# Side-chain changes in a minibinder against ADP-ribose pyrophosphatase

The starting design is a 66-residue, three-helix minibinder modelled against an ADP-ribose pyrophosphatase from the TACK group of archaea. Nothing described here has been made or assayed, and all structures and binding effects are computed predictions.

Target sequence: MELVRSEHIFSGRIFSVRRDVLRTPGGEIVRDVVEHPGAVAFLPELPDGSVVLVEQYRHAIGGKLLEAPAGTLEPGESPEECARRELVEETGYEPGDLEYLGEVFLAPGYSTERIRLYRIKVSVRGEPRPEPDEDITVIRMPFEELLARASSGEIRDAKTVALALMVAARRGLLGQRSGANLKP

Starting binder sequence: SEDDERARQIARELYEALERASEEDQVDILKAFLQRYMGNGSPREDEIFMRAMQAAIAEILRRRRQ

Here is the predicted structure of the unmutated complex.
């Protein structure tokens, strides 16, 4: 495909929209693209191995979703700075060691939104926080409960399922075969 | 259906790659897998991919009980 022209359509608070006209072998087509500044999502891990999620109202879905904490990058903010800030704002836990796990595109069929994924070691502080906004509830659960809910389809948020898998790998919970270490 | 077959194939490819990999390589494999399959431009493909990820987690849980 080849870009023929691009036109700005809309600027919102979080994203903008551009309209691209592309040339294909079958003729010209139109693609509307949501431009997004980028985001982070992360799985906070407590010393006992449990994890911290949030349940928040998502107006676009018309209901609440159980999700890994996440947030949109602010101007001039690195993804790591964003992850540390969002953790405190949404959950009240203080960030310890951060590990970058990778990135995914959330919905590249129409959006540029790129989500950088982290695991964050946190300590038990016992410090309650007011909700960062209305309708956010902090939920603590065993990691294996997160895996069970992800596998059953109860977790409907893709970044959260991805994080569950990646952290499972980091915890050594996935199968492996190695000639040197095959079933010692 | 064709979609079901694709989801099963994707889940199998992921699980086999993870089984062969060292513990240190598994997250890199997951990153490559996510980048390759997630977001290939249609809601239908995204749904197939989500089902594949869910199936992979289910297999992890099954094997941990052994």
């Amino acid at each position: 495909m080849e870009l023929v022209r691009s036109e700005h359509i809309f600027s919102g608070r979080i994203f903008s929209v551009r309209r691209d006209v592309l040339r294909t072998p079958g003729g010209e087509i139109v693609r509307d693209v949501v431009e997004h500044p980028g985001a982070v999502a992360f799985l906070p891990e407590l010393p006992d191995g449990s994890v911290v999620l949030v349940e928040q109202y998502r107006h676009a879905i018309g209901g609440k979703l159980l999700e890994a904490p996440a947030g949109t990058l602010e101007p001039g903010e690195s993804p790591e700075e964003c992850a540390r800030r969002e953790l405190v704002e949404e959950t009240g836990y203080e960030p310890g060691d951060l590990e970058y796990l990778g990135e995914v595109f959330l919905a590249p069929g129409y959006s540029t939104e790129r989500i950088r994924l982290y695991r964050i070691k946190v300590s038990v502080r016992g410090e309650p926080r007011p909700e960062p906004d209305e309708d956010i509830t902090v939920i603590r659960m065993p990691f294996e409960e997160l895996l069970a809910r992800a596998s059953s389809g109860e977790i409907r948020d893709a970044k959260t399922v991805a994080l569950a898998l990646m952290v499972a790998a980091r915890r050594g919970l996935l199968g492996q075969r190695s000639g040197a270490n095959l079933k010692p | 259906s064709e979609d079901d077959e694709r989801a099963r194939q994707i889940a199998r490819e992921l699980y086999e790659a993870l089984e062969r990999a060292s513990e240190e390589d598994q997250v890199d494999i997951l990153k490559a897998f996510l980048q390759r399959y997630m977001g290939n431009g249609s809601p239908r493909e995204d749904e197939i991919f989500m089902r594949a990820m869910q199936a992979a987690i289910a297999e992890i849980l099954r094997r941990r009980r052994q």

Residues numbered 100 or above belong to the target, and lower numbers to the binder. Binder helices 2 and 3 lie against the target's C-terminal helices and a neighbouring strand. On helix 2, Leu30 and Leu34 together cover Val104, Ala162, Leu165 and Met166. On helix 3, Met50, Met53, Ile57, Ile60 and Leu61 follow a nonpolar surface running from Ala158 and Val161 to Leu147 and Leu173, while Arg64 forms a salt bridge with Glu144. Helix 1 reaches the target's tail at Leu174 and Arg177.

Each variant is built on and compared with the reference, the best design up to that point, which is initially the starting design.

## 1. Binder positions 27 and 54

Here Val27→Gln + Gln54→Met keeps predicted binding about steady. Both mutations lie in helices. Gln27 retains valine's packing against target Arg170 and adds a hydrogen bond to it, while Met54 rests on Ser151 and Gly153, which glutamine only grazed. Binder Gln35 gains a hydrogen bond to the Glu103 backbone, and Glu19 leaves Arg177. These changes bring no net advantage, and neither mutation is kept.

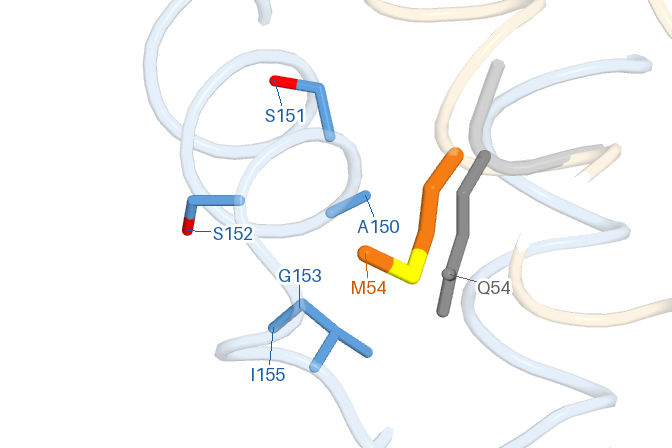
Gln54→Met near target Ser151 and Gly153, with the old side chain in gray, the new one in orange and target residues in blue. Throughout, dashed lines are the polar contacts of just the one model drawn; only those that persist from model to model count as bonds in the text.

## 2. Binder positions 15, 26 and 39

Predicted binding, given Tyr15→Ile + Gln26→Glu + Gly39→Ile, drops, and no reliable pose is found. Gln26 in helix 2 had packed against target Leu174 and hydrogen-bonded to the Gly175 backbone. Glutamate cannot donate such a bond, and isoleucine may restrict the loop where Gly39 brushed Pro108. Tyr15 had no consistent contact. The effects cannot be separated, and all three mutations are discarded.

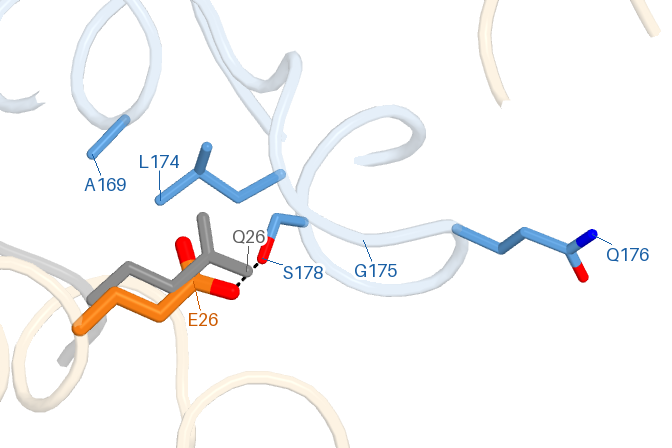
Gln26→Glu beside target Leu174, Gly175 and Gln176.

## 3. Binder positions 19 and 58

The variant carrying Glu19→Gln + Ala58→Asn is predicted to bind more weakly than the reference. It cannot be placed on the target with confidence. Glu19 had lain against target Arg177, where its negative charge may help, and Ala58 was only marginally in contact with Ser151. Asparagine is also a poorer helix former than alanine, so either mutation could be responsible. Neither is retained.

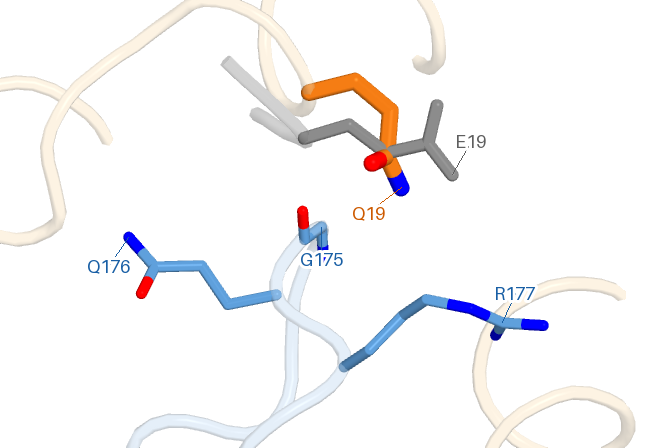
Glu19→Gln near target Gly175, Gln176 and Arg177.

## 4. Binder position 35

Introduced into the binder, Gln35→Asp gives a computed affinity that is essentially conserved. Both side chains merely skim target Glu103 from helix 2, which probably explains why a negative charge near that glutamate costs so little. The reference keeps Gln35.

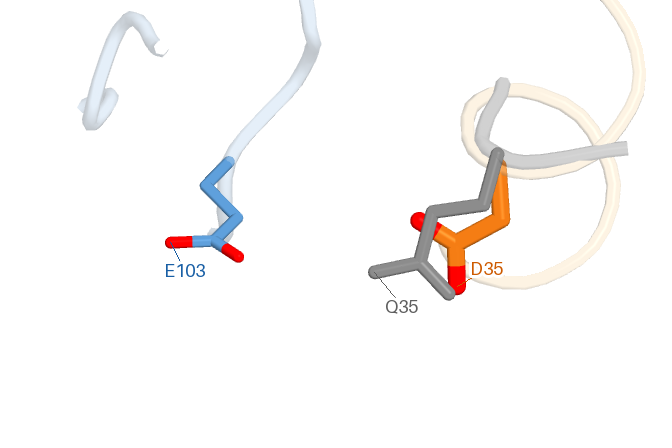
Gln35→Asp next to target Glu103.

## 5. Binder positions 21, 23 and 41

For Ala21→Leu + Glu23→Lys + Gly41→Arg, the predicted verdict is weaker binding. The backbone hydrogen bond between Glu23 and target Gln176 disappears, leaving Lys23 loosely near Arg170 and its neighbours. The larger loop residues, Leu21 and Arg41, remain as peripheral as those they replace. Binder Tyr15 gains Leu174 and Gln35 bonds to the Glu103 backbone, but Glu19 loses Arg177. A looser hold on the target's tail may contribute, and the set is dropped.

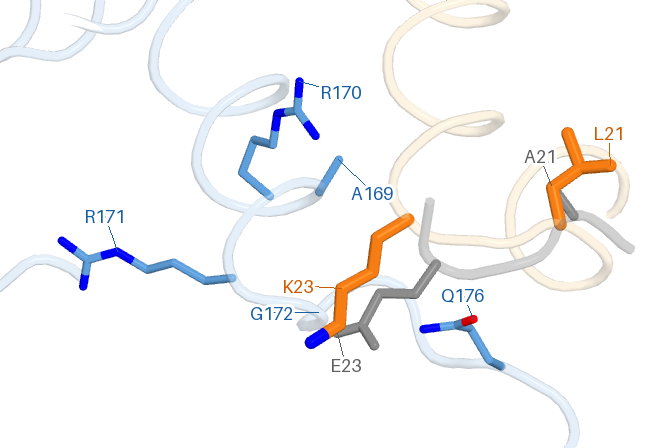
Glu23→Lys and Ala21→Leu near target Ala169, Arg170 and Gln176.

## 6. Binder positions 15 and 61

With Tyr15→Gln + Leu61→Phe, the binder is predicted to bind much less tightly. No dependable pose emerges. Leu61 in helix 3 had fitted against target Leu147 and Ala148, a helical surface that may lack room for a rigid ring. Tyr15 had no stable target contact, but it could support the binder's fold, so the loss cannot be assigned to Phe61 alone. The reference is unchanged.

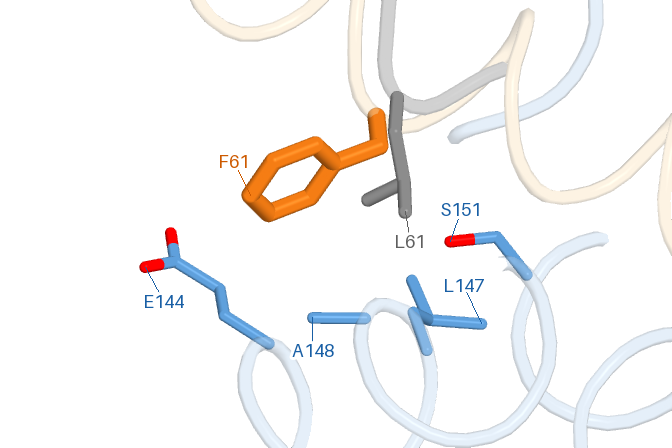
Leu61→Phe beside target Glu144, Leu147, Ala148 and Ser151.

## 7. Binder position 27

Here Val27→Leu raises predicted binding by a large margin. Valine reached only target Arg170, whereas leucine also packs against Leu101 and Met166, bridging the strand and the helix. Binder Gln35 bonds to the Glu103 backbone, although it did so in variants 1 and 5 without an overall gain. The glutamine tried at position 27 contacted only Arg170, so the benefit probably comes from longer nonpolar reach, perhaps aided by leucine's preference for helices. This variant becomes the reference.

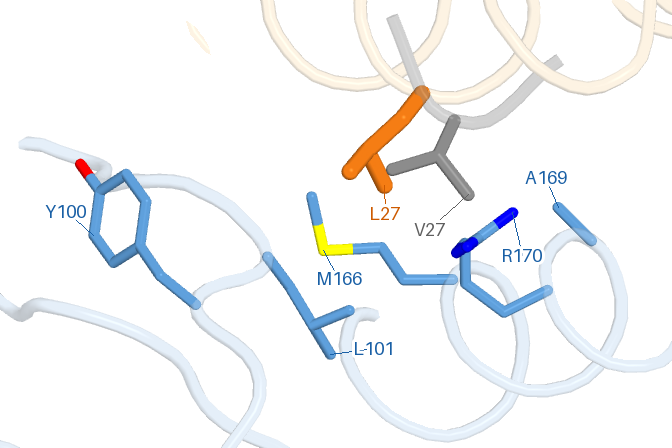
Val27→Leu among target Leu101, Met166 and Arg170.

## 8. Binder positions 27 and 54

Modelled binding, given Leu27→Val + Gln54→Phe, drops sharply. The reversion removes the leucine that spanned target Leu101, Met166 and Arg170, and the complex no longer has a well-defined pose. Because the starting design docked with Val27, Phe54 probably adds a penalty of its own. The surface at Ser151 accommodates glutamine or flexible methionine but may be too tight for a ring. Leu27 and Gln54 stay.

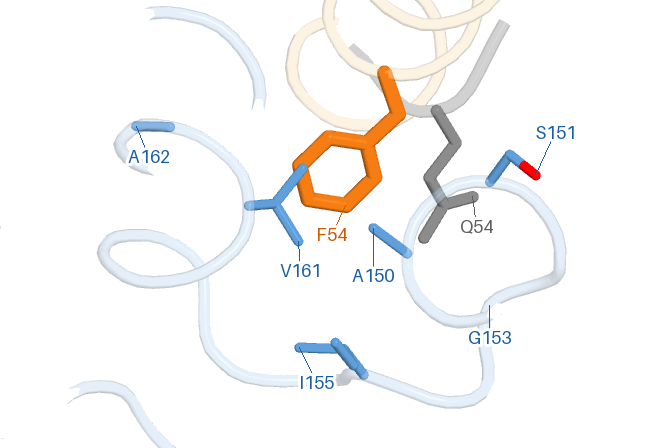
Gln54→Phe, laid onto the earlier design's pose, near target Ala150, Ser151, Gly153 and Ile155.

## 9. Binder position 18

The Leu18→Tyr variant is expected to bind more weakly than the reference. Tyrosine in helix 1 keeps the contact with target Leu174, adds Ala169 and Gly175, and hydrogen-bonds to the Ala169 backbone. Other contacts form at the margins, but Leu27 loses Leu101 and Met166, and Leu34 loses Val104. The gains at the edge seem to come at the expense of helix 2 packing, and the variant is set aside.

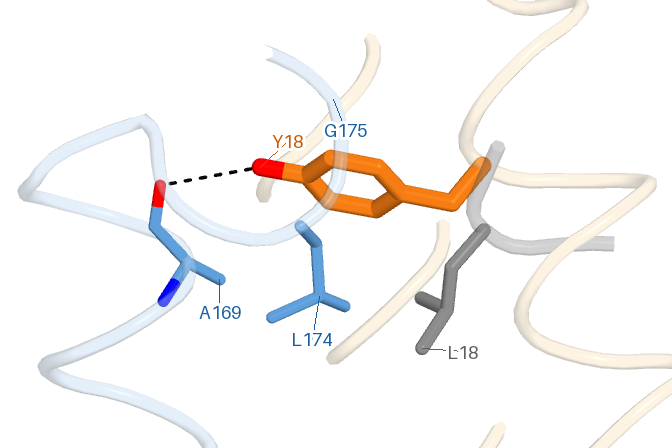
Leu18→Tyr beside target Ala169, Leu174 and Gly175.

## 10. Binder positions 18, 38 and 64

Introduced together, Leu18→Tyr + Met38→Phe + Arg64→Gln give an improved predicted affinity. At the end of helix 2, Met38 had touched target Val104 and Leu106. Phe38 keeps Val104 and extends to Ala158, Lys159 and Ala162, apparently filling a largely nonpolar recess between strand and helix. Tyr18 again bonds to the Ala169 backbone, while Gln64 stays on Leu173 but gives up the Glu144 salt bridge. Binder Leu14 and Tyr15 gain Leu174, and Leu27 loses Met166 and Arg170.

Since Tyr18 alone was unfavourable, the gain presumably requires one or both of the other mutations. Phe38 is a plausible source but is not tested alone. All three enter the new reference.

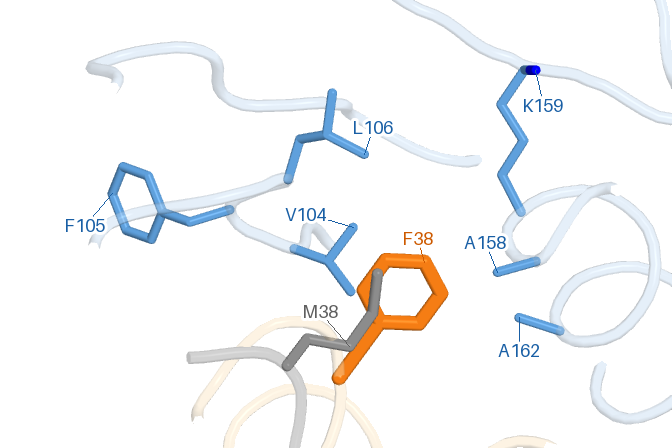
Met38→Phe among target Val104, Leu106, Ala158, Lys159 and Ala162.

## 11. Binder position 50

For Met50→Leu, the computed verdict is worsened binding. Both side chains pack against target Ala158 and Val161, and the only contact lost is between binder Ala56 and Leu165. Branched leucine may seat helix 3 differently, but the contacts do not clearly explain the result. Met50 is retained.

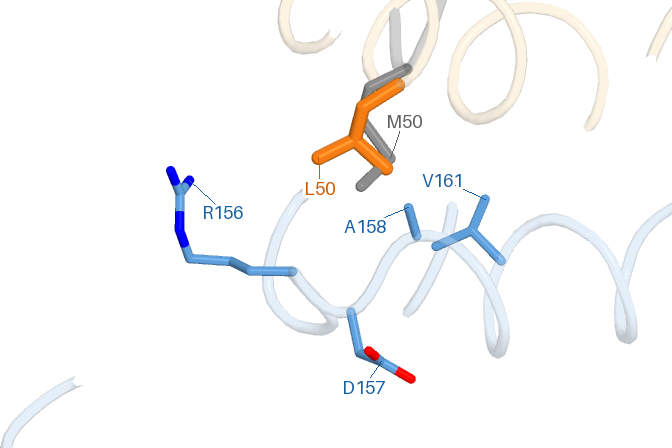
Met50→Leu beside target Ala158 and Val161.

## 12. Binder positions 31 and 34

With Lys31→Leu + Leu34→Ile, the binder appears in the model to bind more tightly. Lys31 had lain along target Tyr100, Leu101 and Gly102, whereas Leu31 contacts Gly102 and Met166. Ile34 keeps Val104, Ala162 and Met166 and adds Leu165.

The pose shifts, bringing binder Phe33 onto Leu165 and Gln35 onto Phe105, with a hydrogen bond to that residue's backbone. Tyr18 loses its bond to Ala169, and Leu14 and Leu30 lose contacts on the same side. Better nonpolar coverage by helix 2 probably outweighs these losses, though neither mutation can be credited separately. The pair is carried forward in the new reference.

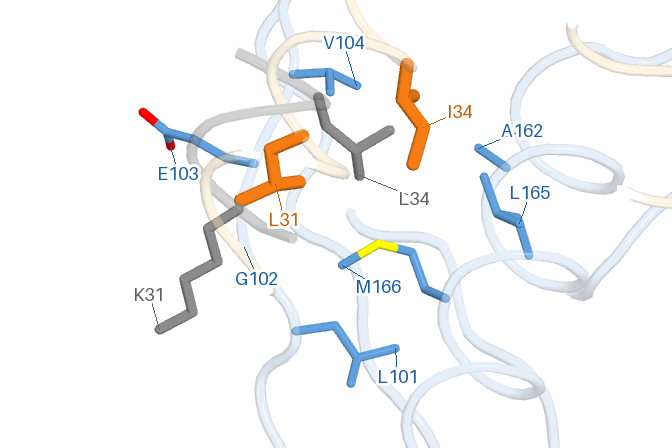
Leu34→Ile and Lys31→Leu against target Gly102, Val104, Ala162, Leu165 and Met166.

## 13. Binder positions 21 and 60

Here Ala21→Gly + Ile60→Lys greatly lowers predicted binding. The model finds no convincing placement. Ile60 in helix 3 had packed against target Leu173 and Leu174, a hydrophobic pair poorly suited to a charged lysine. Glycine may also loosen the loop where Ala21 made a backbone hydrogen bond to Arg177. Both mutations are discarded.

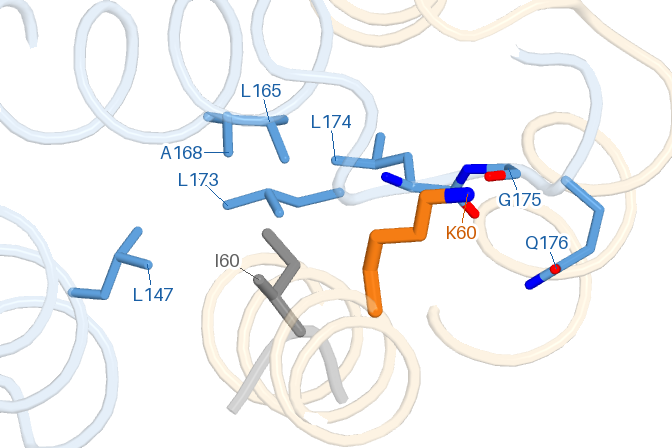
Ile60→Lys, laid onto the earlier design's pose, near target Leu165, Leu173 and Leu174.

## 14. Binder position 23

Expected binding, given Glu23→Lys, stays roughly level. In the current pose Glu23 only brushes target Arg177, and lysine makes no lasting contact. Charge seems unimportant here, although the same mutation was part of the unfavourable variant 5, made when this position bonded to Gln176. The reference keeps Glu23.

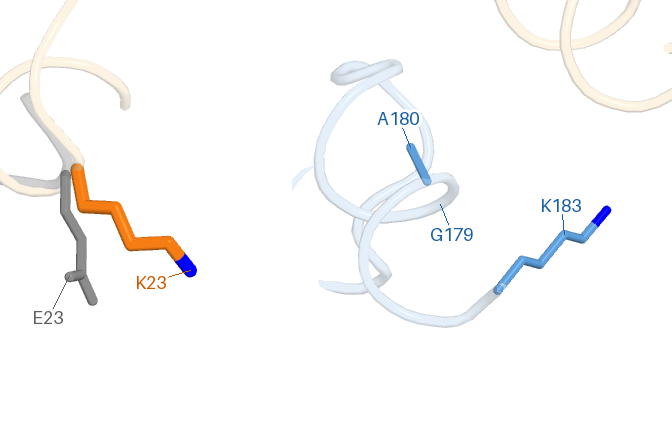
Glu23→Lys near target Gly179, Ala180 and Lys183.

## 15. Binder position 21

The Ala21→Val variant is predicted to bind about as strongly as the reference. The loop loses its backbone hydrogen bond to target Arg177, while binder Leu27 regains Arg170. The bond therefore seems dispensable, which points towards Lys60 as the larger problem in variant 13, though glycine may behave differently from valine. Ala21 stays.

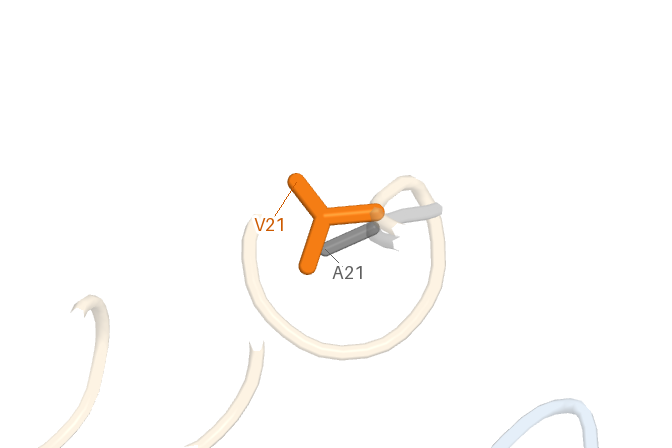
Ala21→Val, with no target residue close enough to be drawn.

## 16. Binder position 30

Introduced alone, Leu30→Phe gives a severely compromised predicted affinity. Leu30 sits in the middle of helix 2 against target Met166 and Leu174, and with phenylalanine no credible pose remains. Both residues are hydrophobic, so the likely cause is a ring too bulky or rigid for this space. Leu30 is kept.

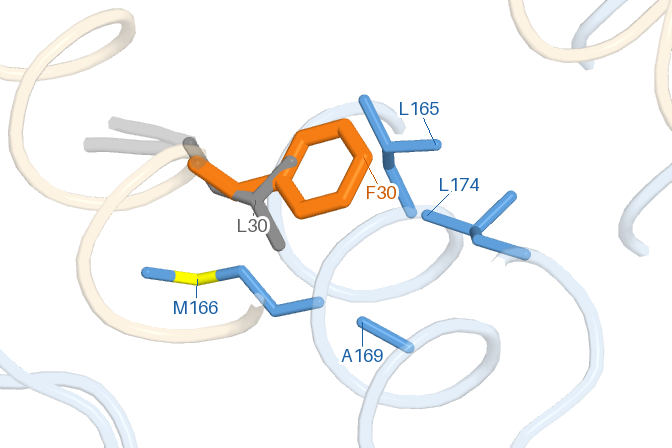
Leu30→Phe among target Leu165, Met166, Ala169 and Leu174.

## 17. Binder position 63

For Arg63→Met, the modelled verdict is little change in binding. Near the end of helix 3, arginine's hydrogen bond to the target Leu174 backbone gives way to a glancing contact with Leu173, and binder Leu27 picks up Arg170. A bond at the rim, where water can compete, probably contributes little. The mutation is not adopted.

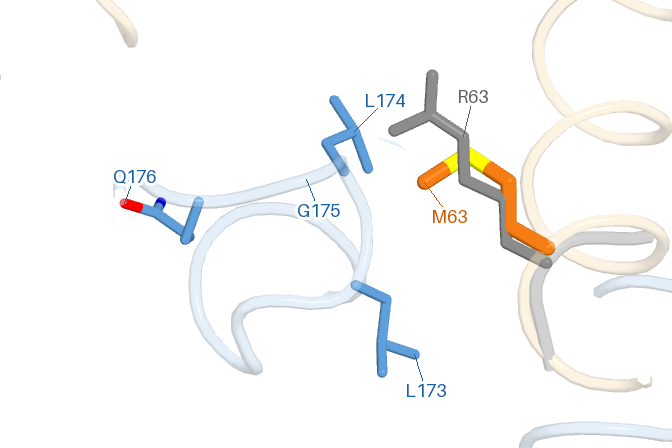
Arg63→Met beside target Leu173, Leu174 and Gly175.

## 18. Binder positions 21 and 38

With Ala21→Pro + Phe38→Tyr, the binder is expected to bind far less tightly. Tyr38 retains target Leu106 and Ala158 but loses Val104, Ile115 and Lys159. The pose shifts, pulling binder Phe33 off Leu165 and Ile34 off Ala162 and Leu165, despite new contacts by Leu27, Leu30 and Gln35. The recess may be unable to accommodate a hydroxyl group. Pro21 loses the Arg177 bond, as the tolerated valine did, but could also distort the loop. Neither mutation is kept.

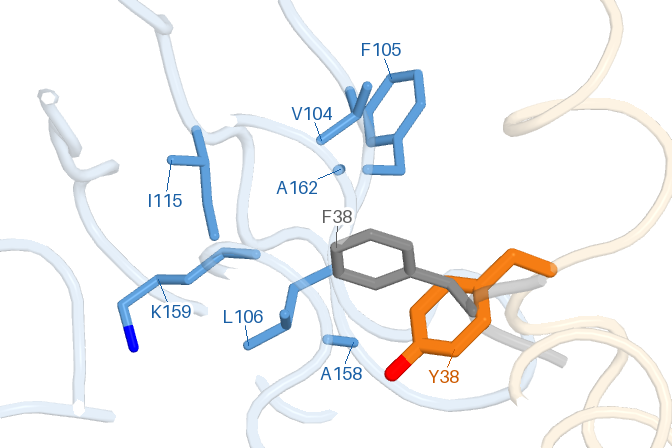
Phe38→Tyr near target Val104, Leu106, Ile115, Ala158 and Lys159.

## What the predictions favor

The best design is variant 12, which carries Leu18→Tyr + Val27→Leu + Lys31→Leu + Leu34→Ile + Met38→Phe + Arg64→Gln. It has a confidently modelled interface and is predicted to bind far better than the starting design.

Final binder sequence: SEDDERARQIARELYEAYERASEEDQLDILLAFIQRYFGNGSPREDEIFMRAMQAAIAEILRRQRQ

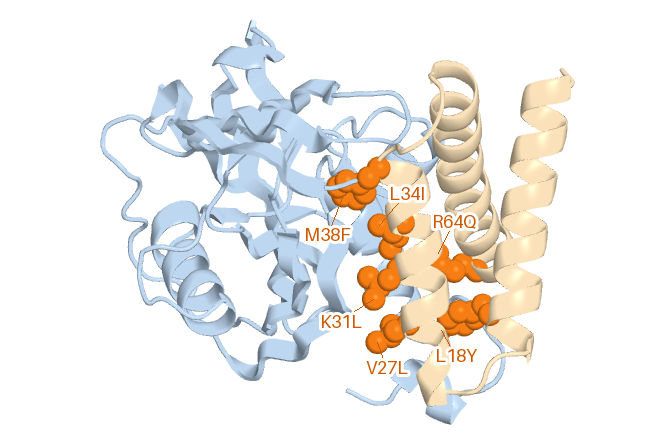
The final complex, with the target in pale blue, the binder in pale orange and the side chains that differ from the start as orange spheres.

The predictions favor closely fitted nonpolar packing by helix 2 across target Val104, Ala162, Leu165 and Met166. Leu30, Leu31 and Ile34 supply aliphatic side chains, Phe33 and Tyr37 flank them, and Phe38 occupies the recess by Ile115 and Ala158. Leucine at position 27 gives the clearest single-mutation gain, although its contacts fade as the pose changes. On helix 3, Met53, Ile57, Ile60 and Leu61 cover the surface formed by Val161, Leu165, Leu147, Leu173 and Leu174, and methionine is preferred to leucine at position 50.

The predictions disfavor phenylalanine at position 30. With less certainty, because these mutations came with others, they also disfavor phenylalanine at 54 or 61, lysine at 60 and tyrosine at 38. Peripheral polar contacts at positions 21, 63 and 64 appear expendable, and a new hydrogen bond at the edge is unlikely to help if it disturbs the central hydrophobic packing.